Antibody variants against a resolvase/invertase-type recombinase catalytic domain-containing protein

Target sequence: MPAAGETERAPNIGKAVWESAGERAKSEGLPLIWIMSRALTDYAAGALTLSRTTASSEAGPRRGRTIFATDTVWTSAGRRRAKDQVRSMSALCEILLDAYARGEIHPYACMVTTAQRDELKQTTPAPVAA

Starting antibody Fv, with the heavy chain (HC) and light chain (LC) each numbered sequentially: VH: QVQLQQSGAELVKPGASVKLSCKASGYTFTELWIYWVKQRPGQGLEWIGEINTENGGTNFNEKFKSKATLTVDKSSSTAYMQLSSLTSEDSAVYYCTRSLKGGYWGQGTLVTVSA VL: DIQMTQSPASLSVSVGETVTITCRASENINHDLAWYQQKQGKSPQLLVYAASSLADGVPSRFSGSGSGTQYSLKINSLQSEDFGSYYCQHDFSLPITFGGGTKLEIK

In silico complex, binder last:
């Protein structure tokens, strides 16, 4: 079930970082959209620290990549990224995806694999946060 | 409250052009891209292309790259698609949406190309 | 281009039955799959995104599953309002493509 109050967002993401993060997500058996949403949520809550504050300077076209986030998460991440001197939400999302692709963050510590997702559907408690 | 209001049905002759509109309300227009989808009668869905509402940048299905031109007017929160050199193959309903993973689509615009 | 092969093309079923519609991608799309319902004369409506995430307001009798190249939409205890056409769609890479559709008709 999707979380109540989530709306679609479309940060602009470069092809190279998307594909690199996507290859890691594929090897982990997790949807990249969930990983991105989780990383953003963890960042907004203070559970992630950025190792860099400038997005990759890759050339080429960017695309709006749909994620779902509540207004609270989006606004909180926006306030935090401004304090961290990250120029936009799109830049923040690129930085988070690049960090994931490089193995520098592990938002799936608060997310389940496919097998754990099936197991979790049979339980009451929310997934454990990282 | 989110609405994508599309322009009315078009009846046009082969070889003409038509410009369809998609007026957005109930959200910040520049925060999401606008996507355009074609559906011929009794057939499935085809992605035409998409436009960045902040800067006008586009991506197209190669099939439609010479057929469709996408633009936006930020001051009126309206996206446009111009279809050129119309043929009977272009007779279809055309939808706009603010997300291909979201639930907010325009009502569709029927374009009929008839001699 | 990634081709989406959807089956069956049409299905005639009764209210109360359970229906499964399948979608096969020509390459691994790693859960980047959505399911849409389209009723006659209406715009498509999102049911499922990310292969298994149910869109807001969609009844729990709908569920999505799958990974890699094979995905399914299941409708438990079919209701009269569920008749229409169903489409899968990927956004893993450009171009975005849809499955050919499944027309769900009342028996």
């Amino acid at each position: 079930m999707p979380a109540a109050g989530e709306t679609e967002r479309a940060p602009n993401i470069g092809k190279a970082v998307w594909e690199s993060a996507g290859e890691r997500a594929k090897s982990e058996g997790l949807p990249l959209i969930w990983i991105m949403s989780r990383a953003l949520t963890d960042y907004a809550a203070g559970a992630l620290t950025l190792s860099r504050t400038t997005a990759s300077s890759e050339a080429g076209p960017r695309r709006g990549r749909t994620i779902f986030a509540t207004d609270t998460v989006w606004t909180s991440a926006g306030r935090r990224r401004a304090k961290d001197q990250v120029r936009s939400m799109s830049a923040l999302c690129e930085i988070l995806l690049d960090a994931y692709a490089r193995g520098e963050i592990h938002p799936y510590a608060c997310m389940v694999t496919t097998a754990q997702r099936d197991e979790l559907k049979q339980t009451t408690p929310a997934p454990v946060a990282a | 409250q989110v609405q994508l209001q599309q322009s009315g049905a078009e009846l046009v002759k082969p070889g003409a052009s038509v410009k369809l509109s998609c007026k957005a309300s109930g959200y910040t227009f520049t925060e999401l891209w606008i996507y355009w989808v074609k559906q011929r009668p009794g057939q499935g869905l085809e992605w035409i292309g998409e436009i960045n509402t902040e800067n006008g940048g586009t991506n197209f299905n190669e099939k439609f790259k010479s057929k469709a031109t996408l633009t936006v007017d930020k001051s009126s929160s309206t996206a446009y698609m111009q279809l050129s050199s119309l043929t009977s193959e272009d007779s279809a309903v055309y939808y706009c949406t603010r997300s291909l993973k979201g639930g907010y689509w325009g009502q569709g615009t029927l374009v009929t190309v008839s001699a | 281009d990634i081709q989406m092969t959807q089956s069956p093309a049409s299905l005639s079923v009764s209210v109360g039955e359970t229906v499964t519609i399948t979608c096969r991608a020509s390459e691994n799309i790693n859960h980047d799959l959505a399911w849409y319902q389209q009723k006659q004369g209406k715009s498509p409506q999102l049911l499922v995104y990310a292969a298994s995430s149910l869109a807001d307001g969609v009844p729990s009798r709908f569920s999505g599953s799958g990974s890699g190249t094979q995905y399914s939409l299941k409708i438990n205890s079919l209701q009269s309002e569920d008749f229409g056409s169903y489409y899968c769609q990927h956004d893993f890479s450009l171009p975005i493509t849809f499955g050919g559709g499944t027309k769900l008709e009342i028996k």

All structures and binding changes here are computed predictions, not laboratory measurements.

The first mutant combines HC L32F in CDR-H1 with LC H31F in CDR-L1, and its predicted affinity is higher than that of the start. HC Phe32 lies against target Glu8, Arg9 and Ala10, just as the leucine does. LC His31 touches only target Pro31, whereas the phenylalanine also covers Gly29 and Leu30. A nonpolar ring suits this nonpolar loop and may explain the gain, although the swaps are not tested apart. Both are kept, and this mutant becomes the running best.

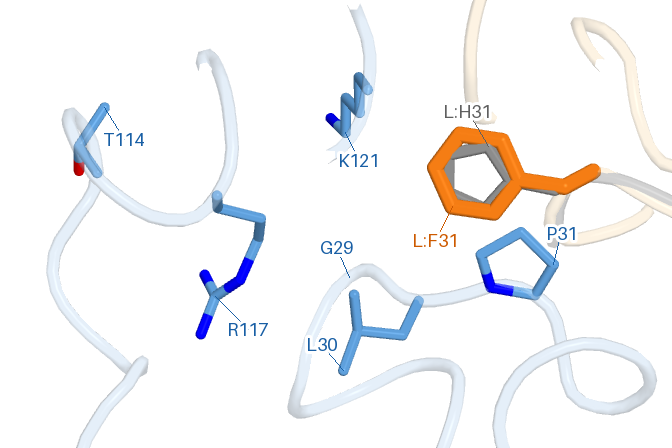
LC H31F beside target Gly29, Leu30 and Pro31, with the old side chain in gray, the new one in orange and target residues in blue. Each close-up shows one of several predicted models, with close polar atoms joined by dashes; the description keeps to bonds found in a majority of the models.

With LC F31Y and LC D91R, computed binding goes down sharply. The mutant cannot be placed reliably on the target, so its contacts are unknown. In the running best, LC Asp91 of CDR-L3 forms a salt bridge with target Arg63, and an arginine would replace that attraction with repulsion. This seems a likelier cause than the hydroxyl added at LC 31, but either could contribute. Neither swap is kept.

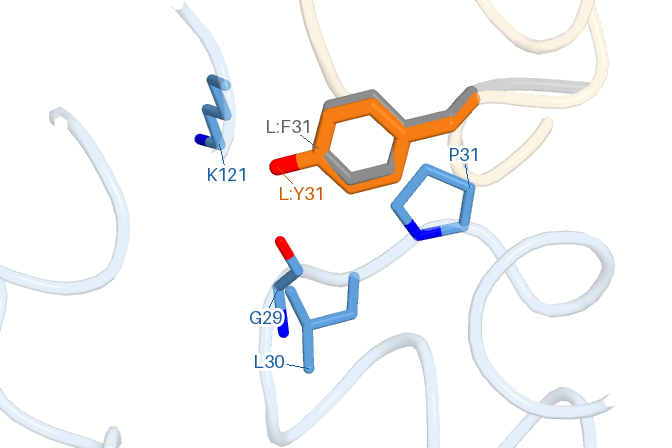
LC F31Y, overlaid on the pose of the running best, near target Gly29, Leu30 and Pro31.

The mutant carrying HC F32Y and HC K101L is superior by the score. HC Tyr32 still rests on target Glu8 and Ala10, and trades the contact with Arg9 for a hydrogen bond to the Glu8 backbone. In CDR-H3, HC Lys101 touches target Ile33 and Thr66, while the leucine touches only Thr66. The new hydrogen bond may help, as may removing a charge that has no salt-bridge partner. Both swaps join LC H31F in the new running best.

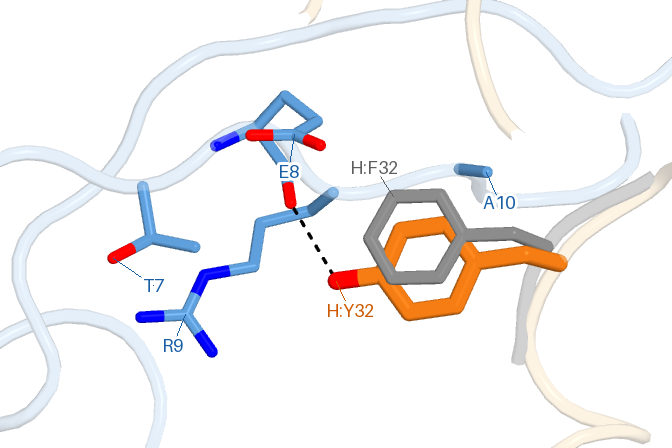
HC F32Y alongside target Thr7, Glu8, Arg9 and Ala10.

Two CDR-L3 swaps, LC F92Y and LC L94W, give a mutant that ranks lower. LC Phe92 has no consistent contact, whereas the tyrosine meets target Lys26 and hydrogen bonds to it. LC Trp94 keeps the leucine's contact with target Arg63 and adds Pro61. Elsewhere, HC Trp33 packs against target Asn12, HC Asn59 bonds to the backbone of target Arg62, and LC Asp91 gains a salt bridge to target Arg65. These added contacts do not explain the decline, and the pair is dropped.

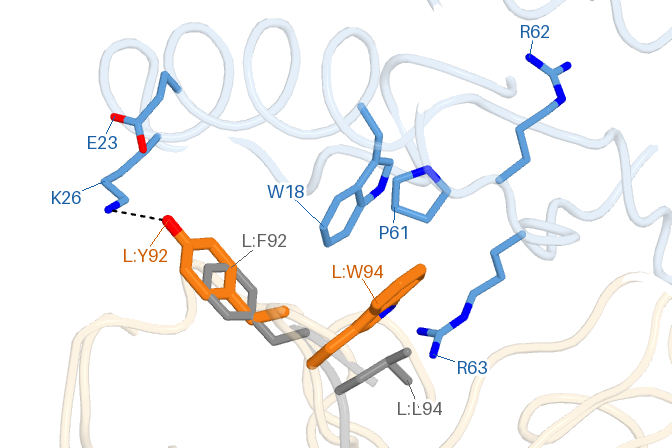
LC L94W and LC F92Y, with target Lys26, Pro61, Arg62 and Arg63.

Pairing HC S99N with LC L94W is predicted to be damaging. In CDR-H3, HC Ser99 hydrogen bonds to target Thr66, but the longer asparagine bonds to and lies against target Glu8 instead. The tryptophan again spans target Pro61 and Arg63. The extra bonds from HC Asn59 and LC Asp91 return, and HC Glu50 now packs against target Arg63. Two weaker-ranked mutants share LC Trp94, which casts suspicion on its bulk, though the lost Thr66 bond could also matter. The running best stands.

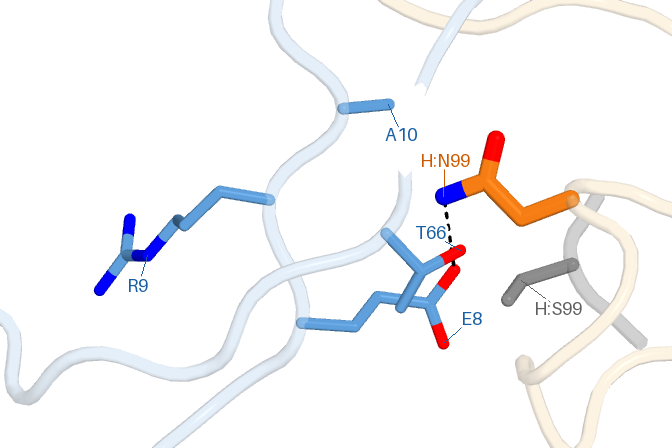
HC S99N among target Glu8, Arg9, Ala10 and Thr66.

LC N30W plus LC D91W is far inferior by the score, and no dependable binding position emerges. In the running best, LC Asn30 of CDR-L1 sits against target Lys26 and hydrogen bonds to the backbone of target Leu30. Tryptophan may be too large for that spot, and at LC 91 it cannot supply the negative charge that pairs with target Arg63. Both swaps are discarded.

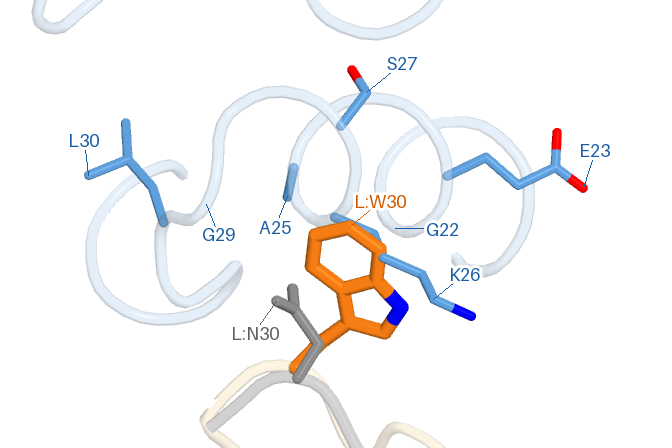
LC N30W, superimposed on the pose of the running best, near target Ala25, Lys26, Gly29 and Leu30.

For LC Y49M with LC S52V, predicted affinity is much lower. LC Tyr49, a framework residue just before CDR-L2, lies against both target Ile33 and Phe68, and methionine retains only Phe68. LC Val52 makes fuller contact with target Trp34 than the serine, which only grazes it, while HC Trp33 loses its contact with target Arg62. A flexible chain may be a poor substitute for the flat ring on this hydrophobic patch. Neither swap goes forward.

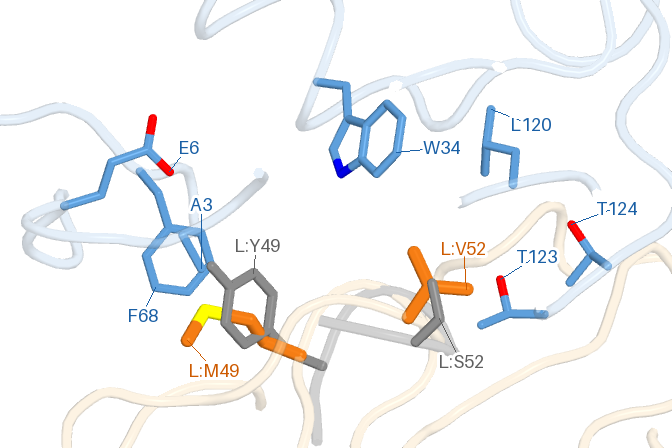
LC Y49M and LC S52V near target Glu6, Trp34 and Phe68.

Computed binding goes down with HC Y32F and LC L94I. The phenylalanine keeps its contacts with target Glu8 and Ala10 but, lacking a hydroxyl, loses the bond to the Glu8 backbone. LC Ile94 touches target Arg63 as the leucine does, and HC Asn59 gains a bond to the backbone of target Arg62. The result fits a useful role for the tyrosine hydroxyl, although the branching of isoleucine could also carry a cost. HC Tyr32 and LC Leu94 stay.

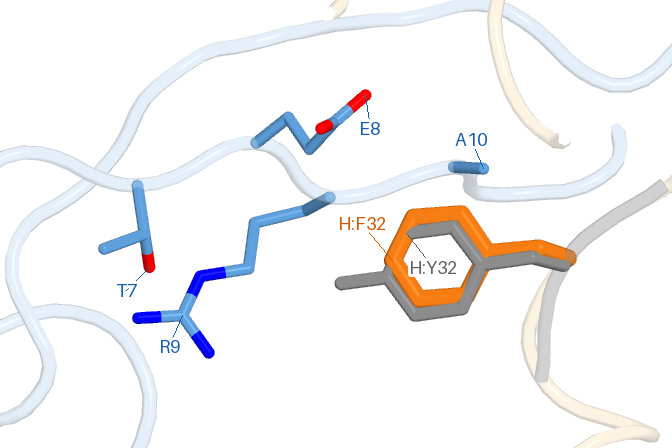
HC Y32F next to target Thr7, Glu8, Arg9 and Ala10.

The mutant with LC F31L and LC Y49I ranks much lower. LC Leu31 holds target Leu30 and Pro31 but no longer reaches Gly29. LC Ile49 keeps target Phe68 and exchanges Ile33 for Pro2. The antibody also shifts on the target, and the hydrogen bond from LC Ser53 to target Trp34 disappears. Both new side chains are hydrophobic, which suggests that size and ring shape matter at one or both sites. The running best is unchanged.

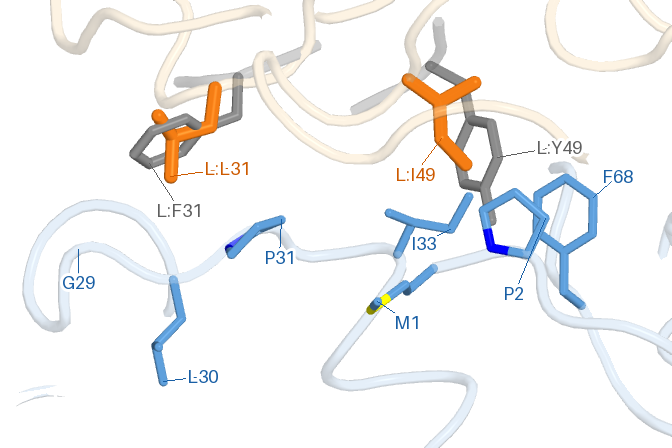
LC F31L and LC Y49I, with target Pro2, Gly29, Leu30, Pro31, Ile33 and Phe68.

LC Y49V together with LC L94Y is predicted to be strongly damaging. Like isoleucine, valine at LC 49 touches target Pro2 and Phe68 and gives up Ile33. LC Tyr94 stays against target Arg63 and adds a hydrogen bond to it. That bond does not rescue the mutant, perhaps because the short valine leaves the hydrophobic patch poorly covered. The pair is set aside.

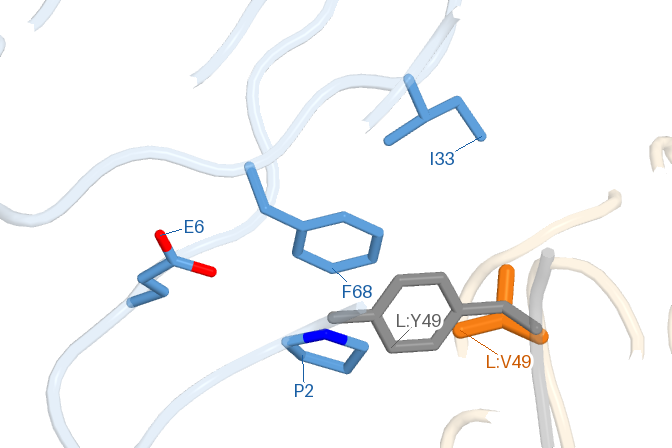
LC Y49V near target Pro2, Glu6, Ile33 and Phe68.

Predicted affinity is lower for HC L101Q combined with LC Y49F. The glutamine meets target Thr66 as the leucine does, but brings a polar amide to that contact. LC Phe49 keeps target Phe68 and loses Ile33, despite lacking only the hydroxyl. The decline is milder than in the mutants with a nonaromatic LC 49, hinting that the ring does part of the job, though the accompanying swaps differ. Neither change is adopted.

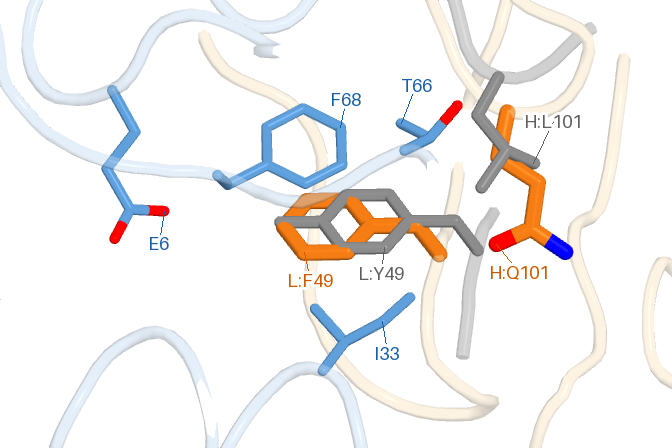
LC Y49F and HC L101Q, with target Glu6, Ile33, Thr66 and Phe68.

With HC Y32K and HC L101I, the mutant is markedly inferior by the score. HC Lys32 preserves the hydrogen bond to the backbone of target Glu8 but loses the ring's packing against Glu8 and Ala10. HC Ile101 touches target Phe68 as well as Thr66. However, HC Ser99 loses its bond to target Thr66, and HC Trp33 loses touch with target Arg62. The backbone bond alone seems insufficient at HC 32, and isoleucine may also disturb CDR-H3. Both swaps are dropped.

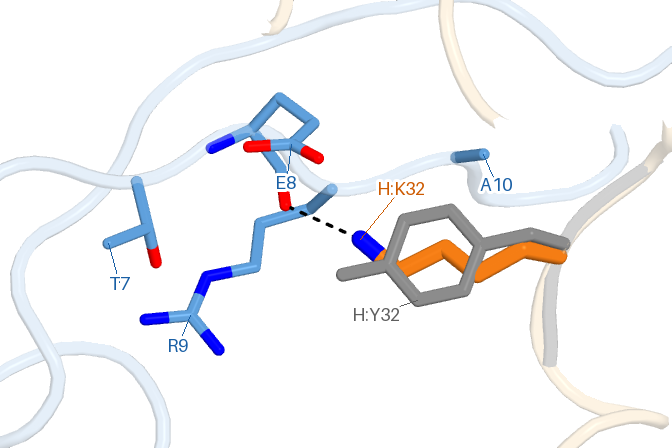
HC Y32K beside target Thr7, Glu8, Arg9 and Ala10.

LC Y49R and LC L94T send computed binding steeply down. The arginine touches target Phe68 but not Ile33, and places a charge by a hydrophobic surface without forming a salt bridge. The smaller LC Thr94 still meets target Arg63. HC Asn59 gains its bond to the backbone of target Arg62, while LC Ser53 loses its bond to target Trp34. Losing the tyrosine again looks costly, though the threonine may share the blame. The running best is retained.

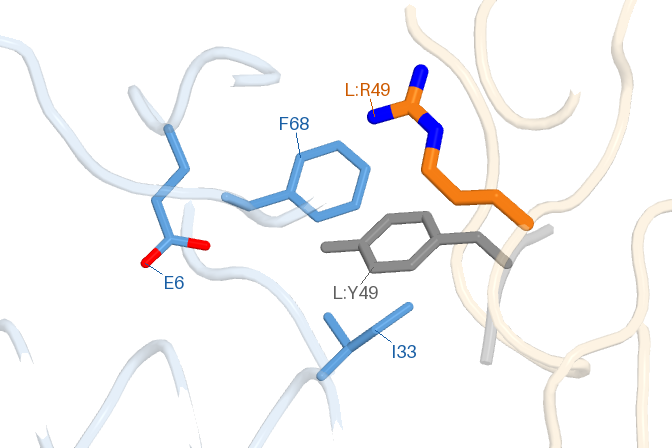
LC Y49R with target Glu6, Ile33 and Phe68.

The combination of HC Y104W and LC F31N ranks lower. In CDR-H3, HC Trp104 rests on target Glu8, which the tyrosine only brushes. LC Asn31 touches target Pro31 alone, giving up Gly29 and Leu30. HC Glu50 gains packing against target Arg63, and HC Trp33 loses it against target Arg62. A small polar side chain probably covers the nonpolar loop too poorly, though the tryptophan's own effect is unresolved. Neither swap is carried forward.

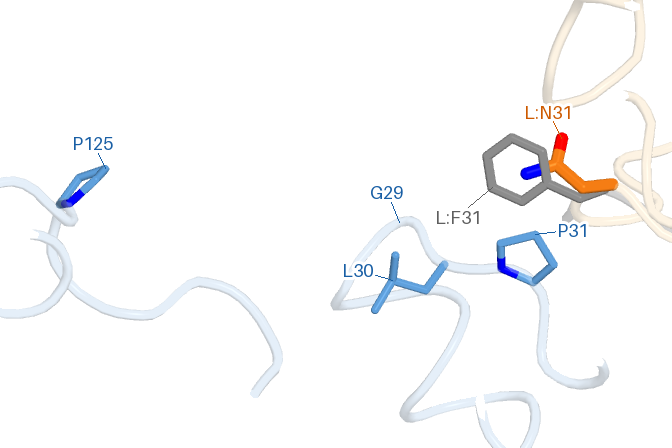
LC F31N facing target Gly29, Leu30 and Pro31.

HC S99M with LC A50K gives a far lower predicted affinity, and the complex has no trustworthy arrangement. In the running best, HC Ser99 bonds to target Thr66, and LC Ala50 of CDR-L2 sits against target Pro31. Methionine lacks the hydroxyl for that bond, and lysine brings length and charge to a nonpolar contact. Crowding at either site is plausible, and both swaps are discarded.

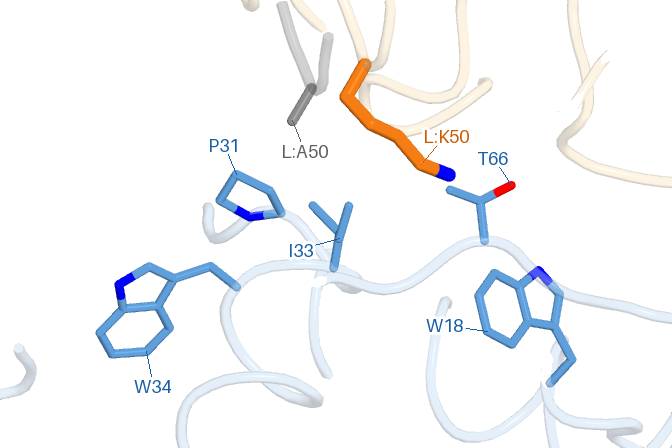
LC A50K near target Trp18, Pro31, Ile33, Trp34 and Thr66.

The best design overall is the third mutant, which differs from the start by HC L32Y, HC K101L and LC H31F. It ranks far higher than the start, although its predicted interface carries only moderate confidence.

Final sequences: VH: QVQLQQSGAELVKPGASVKLSCKASGYTFTEYWIYWVKQRPGQGLEWIGEINTENGGTNFNEKFKSKATLTVDKSSSTAYMQLSSLTSEDSAVYYCTRSLLGGYWGQGTLVTVSA VL: DIQMTQSPASLSVSVGETVTITCRASENINFDLAWYQQKQGKSPQLLVYAASSLADGVPSRFSGSGSGTQYSLKINSLQSEDFGSYYCQHDFSLPITFGGGTKLEIK

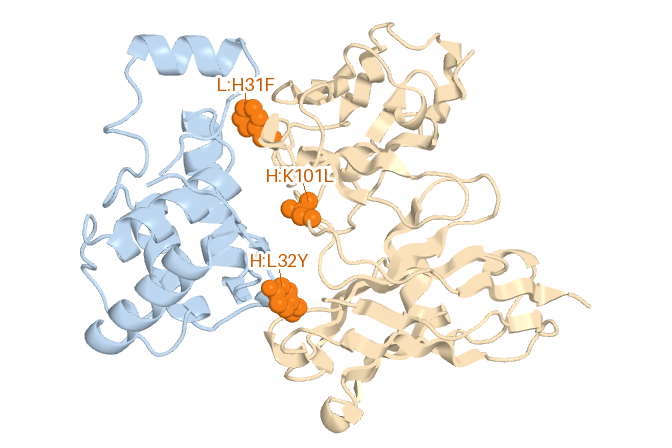
The whole final complex, with the target in pale blue, the antibody in pale orange and the side chains that differ from the start as orange spheres.

The predictions favor aromatic rings at three sites: HC Tyr32, which both packs against target Glu8 and Ala10 and bonds to the Glu8 backbone; LC Phe31, across target Gly29, Leu30 and Pro31; and LC Tyr49, bridging target Ile33 and Phe68. They also favor keeping an acid at LC 91 for target Arg63, small residues at HC Ser99 and LC Ala50, LC Asn30 for target Lys26 and the Leu30 backbone, and leucines at HC 101 and LC 94 against target Thr66 and Arg63. Every swap comes paired with another, so these preferences are inferences.

Other modelled contacts are never varied. HC Glu50 pairs with target Arg63 and HC Arg98 with target Glu8. HC Trp33 bonds to target Asn12 and covers Arg62 to Gly64, HC Tyr35 bonds to the target Gly64 backbone, LC Ser53 bonds to target Trp34, and LC Asn28 rests on target Lys26.

The predictions argue against replacing LC Tyr49, removing the charge of LC Asp91, giving up the rings at HC 32 and LC 31, or enlarging HC Ser99 and LC Ala50. Adding bulk simply to collect contacts also looks unpromising, since both LC Trp94 mutants touch more of the target and still rank lower.